# A minibinder on the helical face of a spider transposase-like domain

The surface covered by the binder was a mostly helical face of a transposable element P transposase-like GTP-binding insertion domain-containing protein from Araneus ventricosus. It mixed acidic and basic side chains with aliphatic and aromatic ones, and the 82-residue minibinder met it chiefly with its first two helices. All structures and outcomes described here were computed, not measured.

Target sequence: MLKLVRNTFGEKRYLFSSKIIDWKYMEALHKLQESEGVHLGNKLRGGHIKFSKQKMKVKLAAQLFSSSVADAIDIDYCHNKLKLQDFTRSEATVEFLRLINTLFDVLNSRSIGQHGYKKAVSKQNADLYLKFMHKAKAYILSLKESRGGLPILESRRKTGFLGFLICIKSFGCCIEFFWRKSHEVDHTAPEEL

Starting binder sequence: SESERLRAQIFQVLSRLRQLFRRAGDPAQLILNDEVSEAVRRGDADEAIAVIREMLANSSDPEARHNIRELLRLAQRWRRAQ

Predicted complex (target, then binder):
Amino acid sequence: MLKLVRNTFGEKRYLFSSKIIDWKYMEALHKLQESEGVHLGNKLRGGHIKFSKQKMKVKLAAQLFSSSVADAIDIDYCHNKLKLQDFTRSEATVEFLRLINTLFDVLNSRSIGQHGYKKAVSKQNADLYLKFMHKAKAYILSLKESRGGLPILESRRKTGFLGFLICIKSFGCCIEFFWRKSHEVDHTAPEEL
Amino acid sequence: SESERLRAQIFQVLSRLRQLFRRAGDPAQLILNDEVSEAVRRGDADEAIAVIREMLANSSDPEARHNIRELLRLAQRWRRAQ
Repeated sequence: MLKLVRNTFGEKRYLFSSKIIDWKYMEALHKLQESEGVHLGNKLRGGHIKFSKQKMKVKLAAQLFSSSVADAIDIDYCHNKLKLQDFTRSEATVEFLRLINTLFDVLNSRSIGQHGYKKAVSKQNADLYLKFMHKAKAYILSLKESRGGLPILESRRKTGFLGFLICIKSFGCCIEFFWRKSHEVDHTAPEEL
Repeated sequence: SESERLRAQIFQVLSRLRQLFRRAGDPAQLILNDEVSEAVRRGDADEAIAVIREMLANSSDPEARHNIRELLRLAQRWRRAQ
């Protein structure tokens, strides 16, 4: 699913939430880092931008959809002093990267399935996870392939995003199951996601 | 400005904390960390501080707690500098 979302983003170049999500910011970050001879705490390289021969490499997709890439694009916003024109109006793209990164990290967290999961499963933590999954579902449902156009989930490029939605539902069911197992008091199950 | 400097320092600590939470496999703290980031980007210091306090209340790891306390001090100074 992560590779397919990367493929859709890089090949369509544009997605829309409330504002434009634009592949140009990935290219701009790469170009800036190449021209300055520095890397801003991320692994973005030419192979992440020109990925057509490496579409099956999950590692490249994960390195692109990383908090460090989102932070680097957001550096003009965070530091304010650079004020780089290439990164103006990047907010929706940064949001997309952060949401996908956090969603992927939460869905693949080993602590939920091991010692950390038993420790982390509580009424407060279950509510936090379910709230996040509701937010992530609403965000993915809101994505469009063109301004004012069809939802991405009604398009030919839906598969990766649909995969995330299936995993969100599975995660919600899993949290409900573990919460019941860790709790002896008769509590009602959370509402369906 | 002092506000802009403090804001930048806040994001540096958030980045360090995110790496700690990812390595520890702590999804709840990852979610809260992102909520702080979102609040800071909106300029909402009160919300950021409230979420940071929730992060601290849910943390037992000394390294994480040290960085969360640093984050709290920075956010409180940032609120005053606005």

Each trial altered the working design, the best binder up to that point, and was judged against it. Below, residues numbered 58 or lower belong to the binder, and those numbered 67 or higher to the target.

## The first helix and the start of the second

The first trial was A8->P + P27->V. A8 had no stable partner, while P27, opening the second helix, rested on target V106, S109, I112 and Y129. The pair was predicted to be strongly unfavorable for binding. P8 touched C78 and H79, and V27 kept V106 and Y129 while reaching Y117. Proline within a helix breaks backbone hydrogen bonding, a plausible cost, though the valine may have shared the blame.

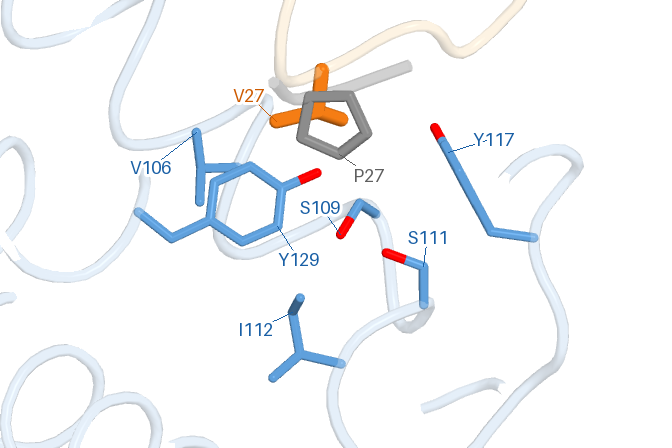
P27->V, with the old side chain in gray, the new one in orange, and target residues including V106, Y117 and Y129 in blue. Dashes in these pictures mark polar contacts in a single prediction; the text goes by what most predictions agree on, which may be fewer bonds.

In S15->N + L32->I, the serine had grazed target D71 and the leucine had lain against L128. Next to the working design, this variant was predicted to bind worse. N15 hydrogen-bonded to S67 and I32 still met L128, so the contacts offered no explanation. Both new residues favor helices only modestly, which may have mattered.

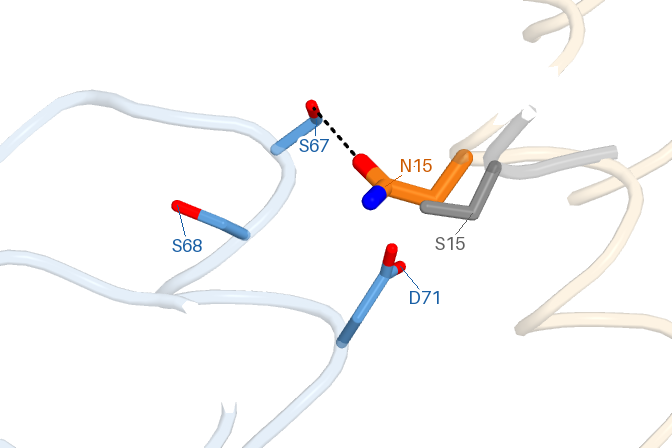
S15->N beside target S67, S68 and D71.

S15->T + A28->L changed the same serine and an alanine that met target Y129 through both packing and a backbone hydrogen bond. The variant was modelled to associate less readily. T15 bonded to D71 and L28 added N125 and L128, but binder I31 lost L128. The leucine may have crowded its neighbor away.

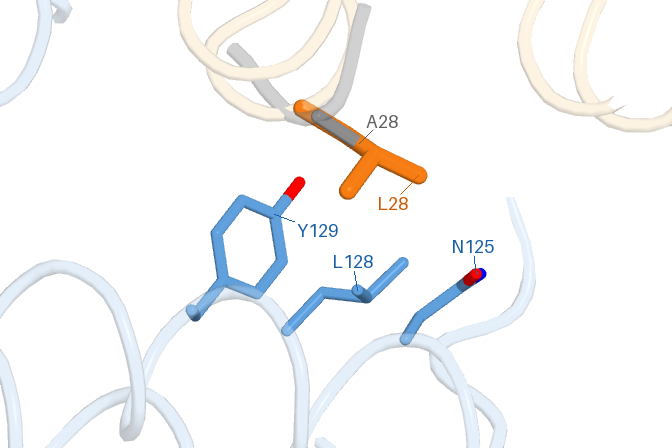
A28->L among target N125, L128 and Y129.

S15->N + I31->V paired the asparagine with a shortening of I31, which sat in a hydrophobic patch of target V106, L128, Y129 and F132. The binder's computed hold was much weaker, and no reliable bound arrangement emerged. N15 had been less damaging with a different partner, hinting that valine filled the patch too poorly.

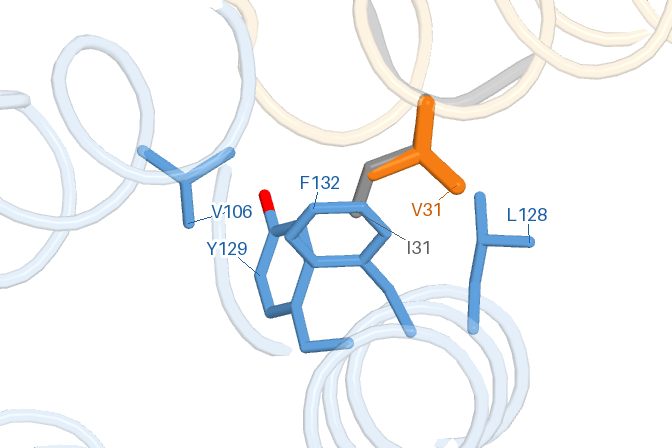
I31->V at target V106, L128, Y129 and F132.

A8->K + D26->L + L30->I involved two residues without lasting contacts and a leucine that brushed target D105. It was expected to leave binding about as it was. K8 lay near the like-charged K81, L26 found no partner, I30 still brushed D105, and binder R18 lost hydrogen bonds to N101 and T102. These positions seemed peripheral here, and the starting sequence remained the working design.

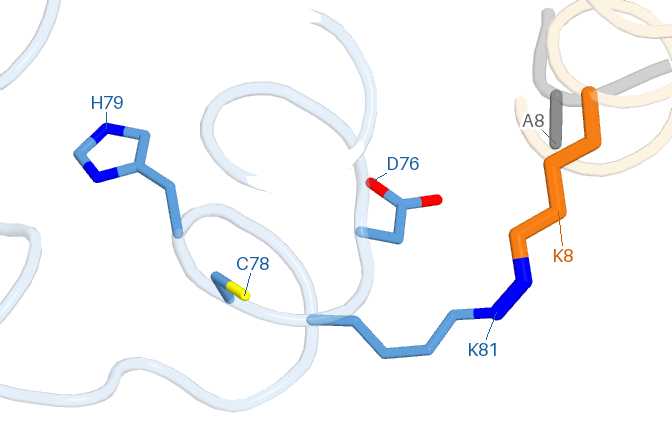
A8->K near target C78, H79 and K81.

## The charged surface around D74, R98 and D105

Next came E4->G + F11->Y + R22->N, all in the first helix. E4 had skimmed target N80, F11 had no consistent contact, and R22 had formed a salt bridge with D105. The combination was predicted to be favorable for binding and became the working design.

The binder shifted on the target. G4 had no steady partner, Y11 lay across D71, D74 and I75 with hydrogen bonds to D74 and R98, and N22 hydrogen-bonded to D105. Binder R7 gained a salt bridge to D74 and L30 settled on D105, while the E38–K135 and R41–D74 bridges disappeared. The new seating may have mattered more than any one side chain.

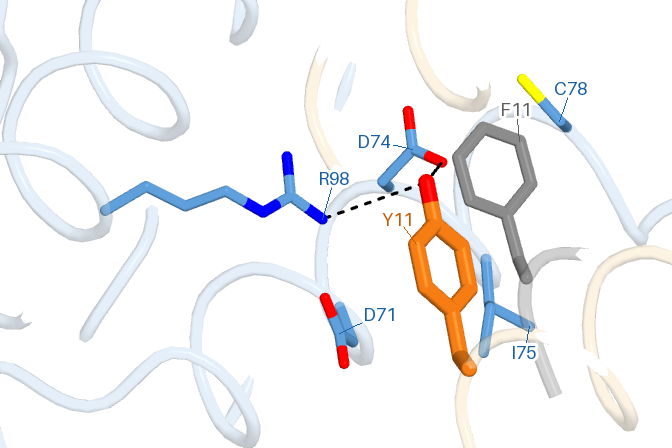
F11->Y against target D71, D74, I75 and R98.

P27->A + R41->I replaced the proline on target V106, S109 and Y129, and an arginine that touched V94 close to the like-charged R98. This variant was predicted to bind worse than the working design. A27 retained only Y129, I41 leaned on R98, and the R18–D105 and E38–R98 salt bridges were lost. Removing a repulsion was apparently not enough, perhaps because isoleucine offered R98 no polar partner.

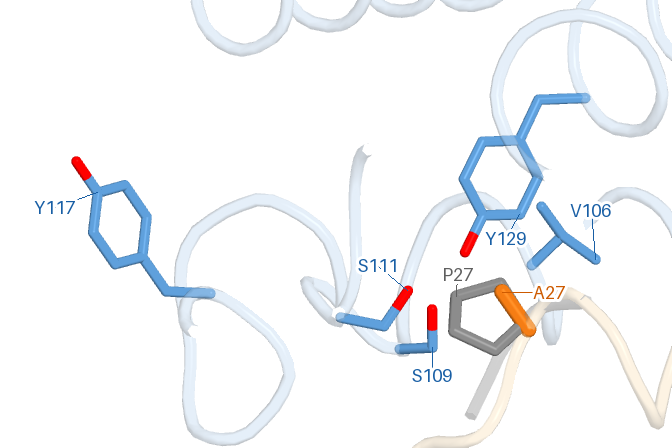
P27->A near target V106, S109 and Y129.

## The middle of the second helix

I31->F + L32->D + D34->E altered the residue in the hydrophobic patch, the leucine on target L128, and an aspartate hydrogen-bonded to T102. The variant was modelled to associate far less readily and could not be placed with confidence. A carboxylate against L128 would be costly to strip of water, although no substitution was tested alone.

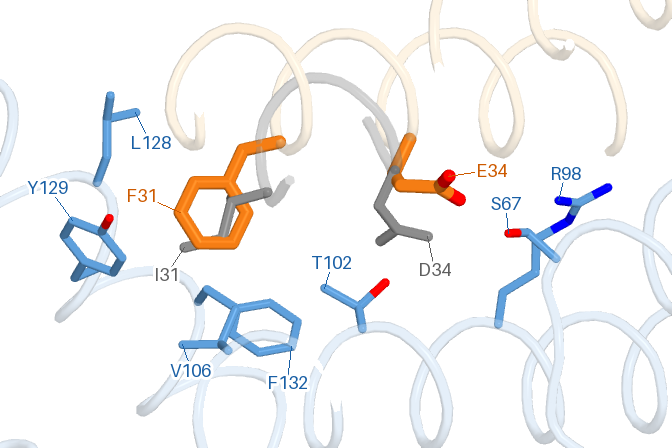
I31->F + D34->E, with target T102, V106, L128 and F132.

R7->L + D34->S removed the arginine paired with target D74 and the aspartate bonded to T102. The computed hold was essentially unchanged. L7 touched H79, and S34 stayed against T102 without the hydrogen bond. Neither polar link appeared indispensable, though new packing, including binder R41 on D74, may have compensated.

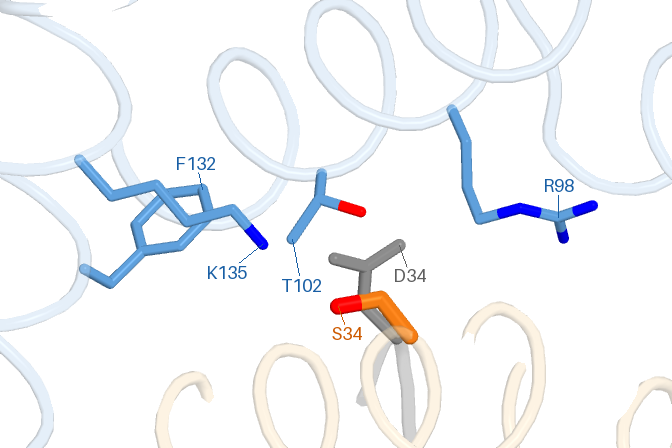
D34->S beside target R98, T102 and F132.

## The two ends of the second helix

P27->G + R41->S returned to the proline on target V106, S109 and Y129 and the arginine beside R98. It was expected to improve binding, and both substitutions were carried forward. G27 made a backbone hydrogen bond to Y129, S41 hydrogen-bonded to R98, and binder E38 switched its salt bridge from R98 to K135. Glycine probably let the backbone approach the tyrosine, while serine turned a repulsion into a polar contact. Their shares could not be separated.

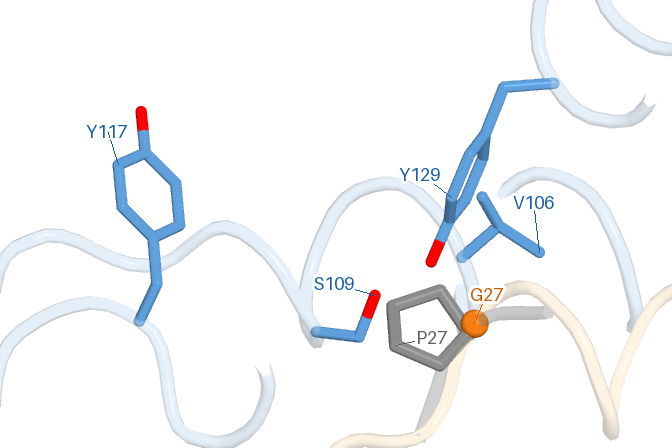
P27->G near target V106, S109 and Y129.

G27->N + D34->Q enlarged the glycine bonded to target Y129 and the aspartate on T102. The pair was predicted to be strongly unfavorable. N27 reached V106, S109 and Y129, and Q34 touched R98 while still bonding to T102. However, the backbone bonds to Y129 from positions 27 and 28 both vanished, as did packing of N22 and L30 on D105. The added bulk may have lifted this end of the helix.

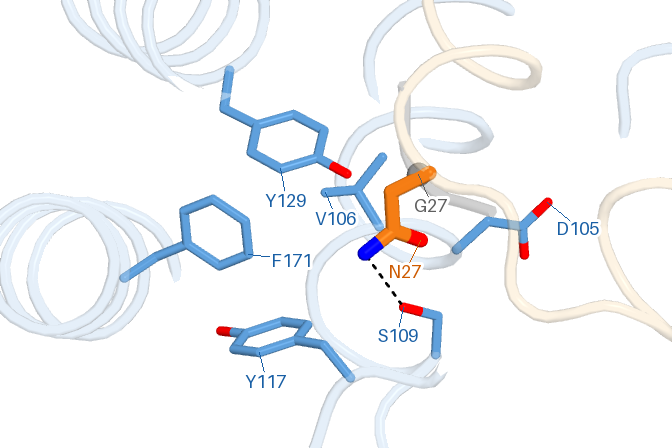
G27->N among target V106, S109 and Y129.

## The contacts with D74 and D105

Y11->N + N22->K replaced the tyrosine spanning target D71, D74, I75 and R98 and the asparagine bonded to D105. The variant was predicted to bind about as well as the working design. N11 touched only D71, K22 rested on D105, and binder S41 lost its bond to R98. The contacts did not explain why these losses cost so little.

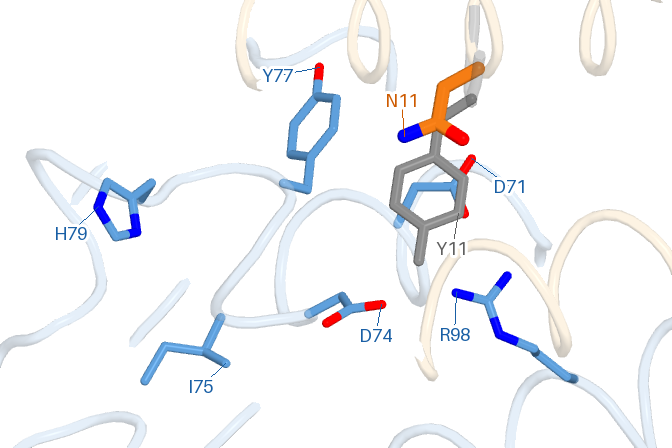
Y11->N near target D71, D74 and I75.

Y11->F + N22->R restored the starting residues at those same two sites. This variant was modelled to associate about as readily as the working design. F11 kept the ring's packing without its hydrogen bonds, and R22 regained the D105 salt bridge. The tyrosine hydroxyl thus seemed dispensable, at least with arginine at 22.

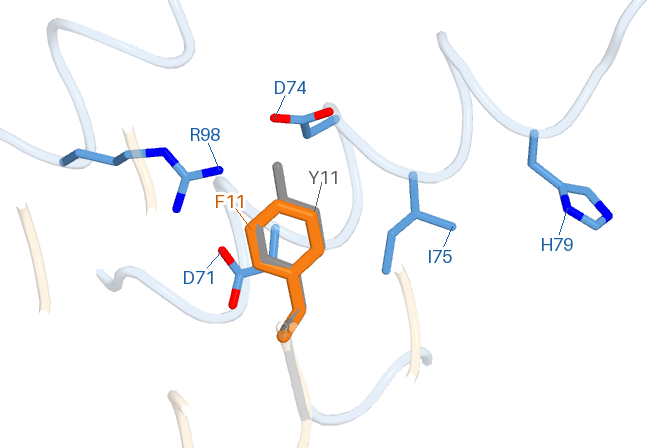
Y11->F against target D71, D74 and I75.

Y11->F + L30->Q combined removal of the hydroxyl bonded to target D74 and R98 with replacement of the leucine lying on D105. The computed hold was much weaker. F11 packed as before, but Q30 scarcely reached D105, N22 lost that residue altogether, and D34 lost its packing on T102. Since F11 had just been tolerated, glutamine was the likelier cause, suggesting that a nonpolar residue at 30 braced this region.

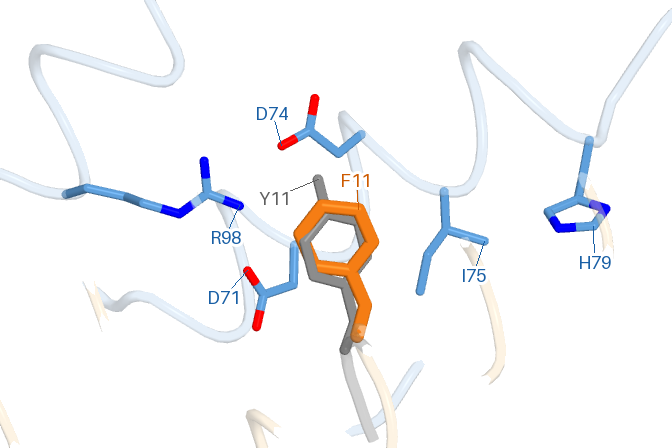
Y11->F, with target D71, D74, I75 and R98.

## The surface around F132 and the first helix opposite D74

I31->Y + D34->Y put rings in place of the isoleucine on target V106, L128, Y129 and F132 and the aspartate on T102. It was expected to improve binding and became the working design. Y31 lay on L128, K131 and F132, while Y34 covered R98, L99, T102 and F132. Binder A28 gained L128, and E35 took over the K135 salt bridge from E38, which now neared the like-charged E95. Together the tyrosines probably buried more surface around F132, their polar tips suiting its charged border.

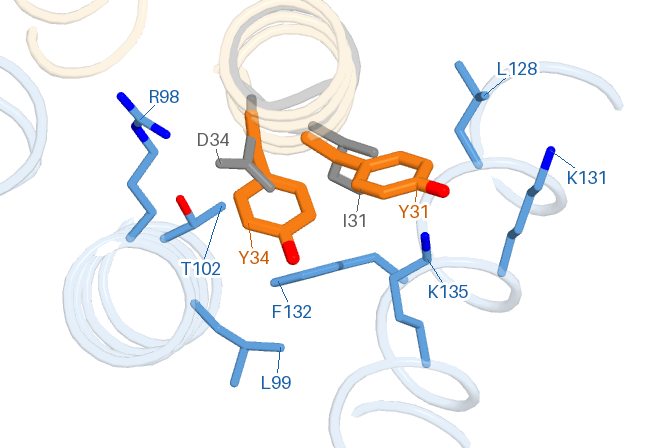
I31->Y + D34->Y among target R98, L99, T102, L128, K131 and F132.

R7->K + Y11->R + Y31->R exchanged the arginine paired with target D74, the tyrosine over D71, D74 and I75, and the tyrosine on L128, K131 and F132. The set was predicted to be strongly unfavorable, and no dependable complex was obtained. Positions 7 and 11 had tolerated other changes, so suspicion fell on R31, which would bring charge to a hydrophobic patch beside K131. R11 might also have been repelled by R98.

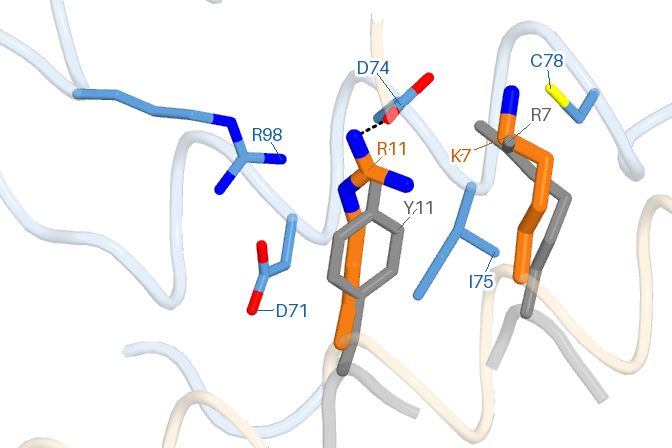
Y11->R + R7->K near target D71, D74 and R98.

## The interface as a whole

The best design carried E4->G + F11->Y + R22->N + P27->G + I31->Y + D34->Y + R41->S. It was predicted to bind far better than the starting design, with a confidently modelled interface.

Final binder sequence: SESGRLRAQIYQVLSRLRQLFNRAGDGAQLYLNYEVSEAVSRGDADEAIAVIREMLANSSDPEARHNIRELLRLAQRWRRAQ

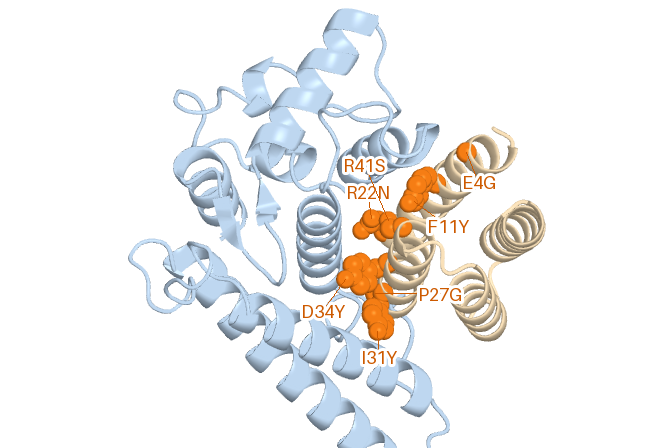
The final complex, with the target in pale blue, the binder in pale orange, and side chains that differ from the start as orange spheres.

The predictions favored an interface carried by the second helix: glycine at 27 and alanine at 28 close against target Y129, leucine at 30 on D105 and at 32 on L128, and tyrosines at 31 and 34 around F132. A small polar residue at 41 suited R98. On the first helix, positions 7, 11 and 22 faced the target's aspartates but accepted several kinds of side chain.

The predictions argued against proline inside the first helix, asparagine or threonine at 15, added bulk at 27 or 28, glutamine at 30, a shorter or charged residue at 31, and an acid at 32. Each was tested only alongside other substitutions, so these cautions remained inferences.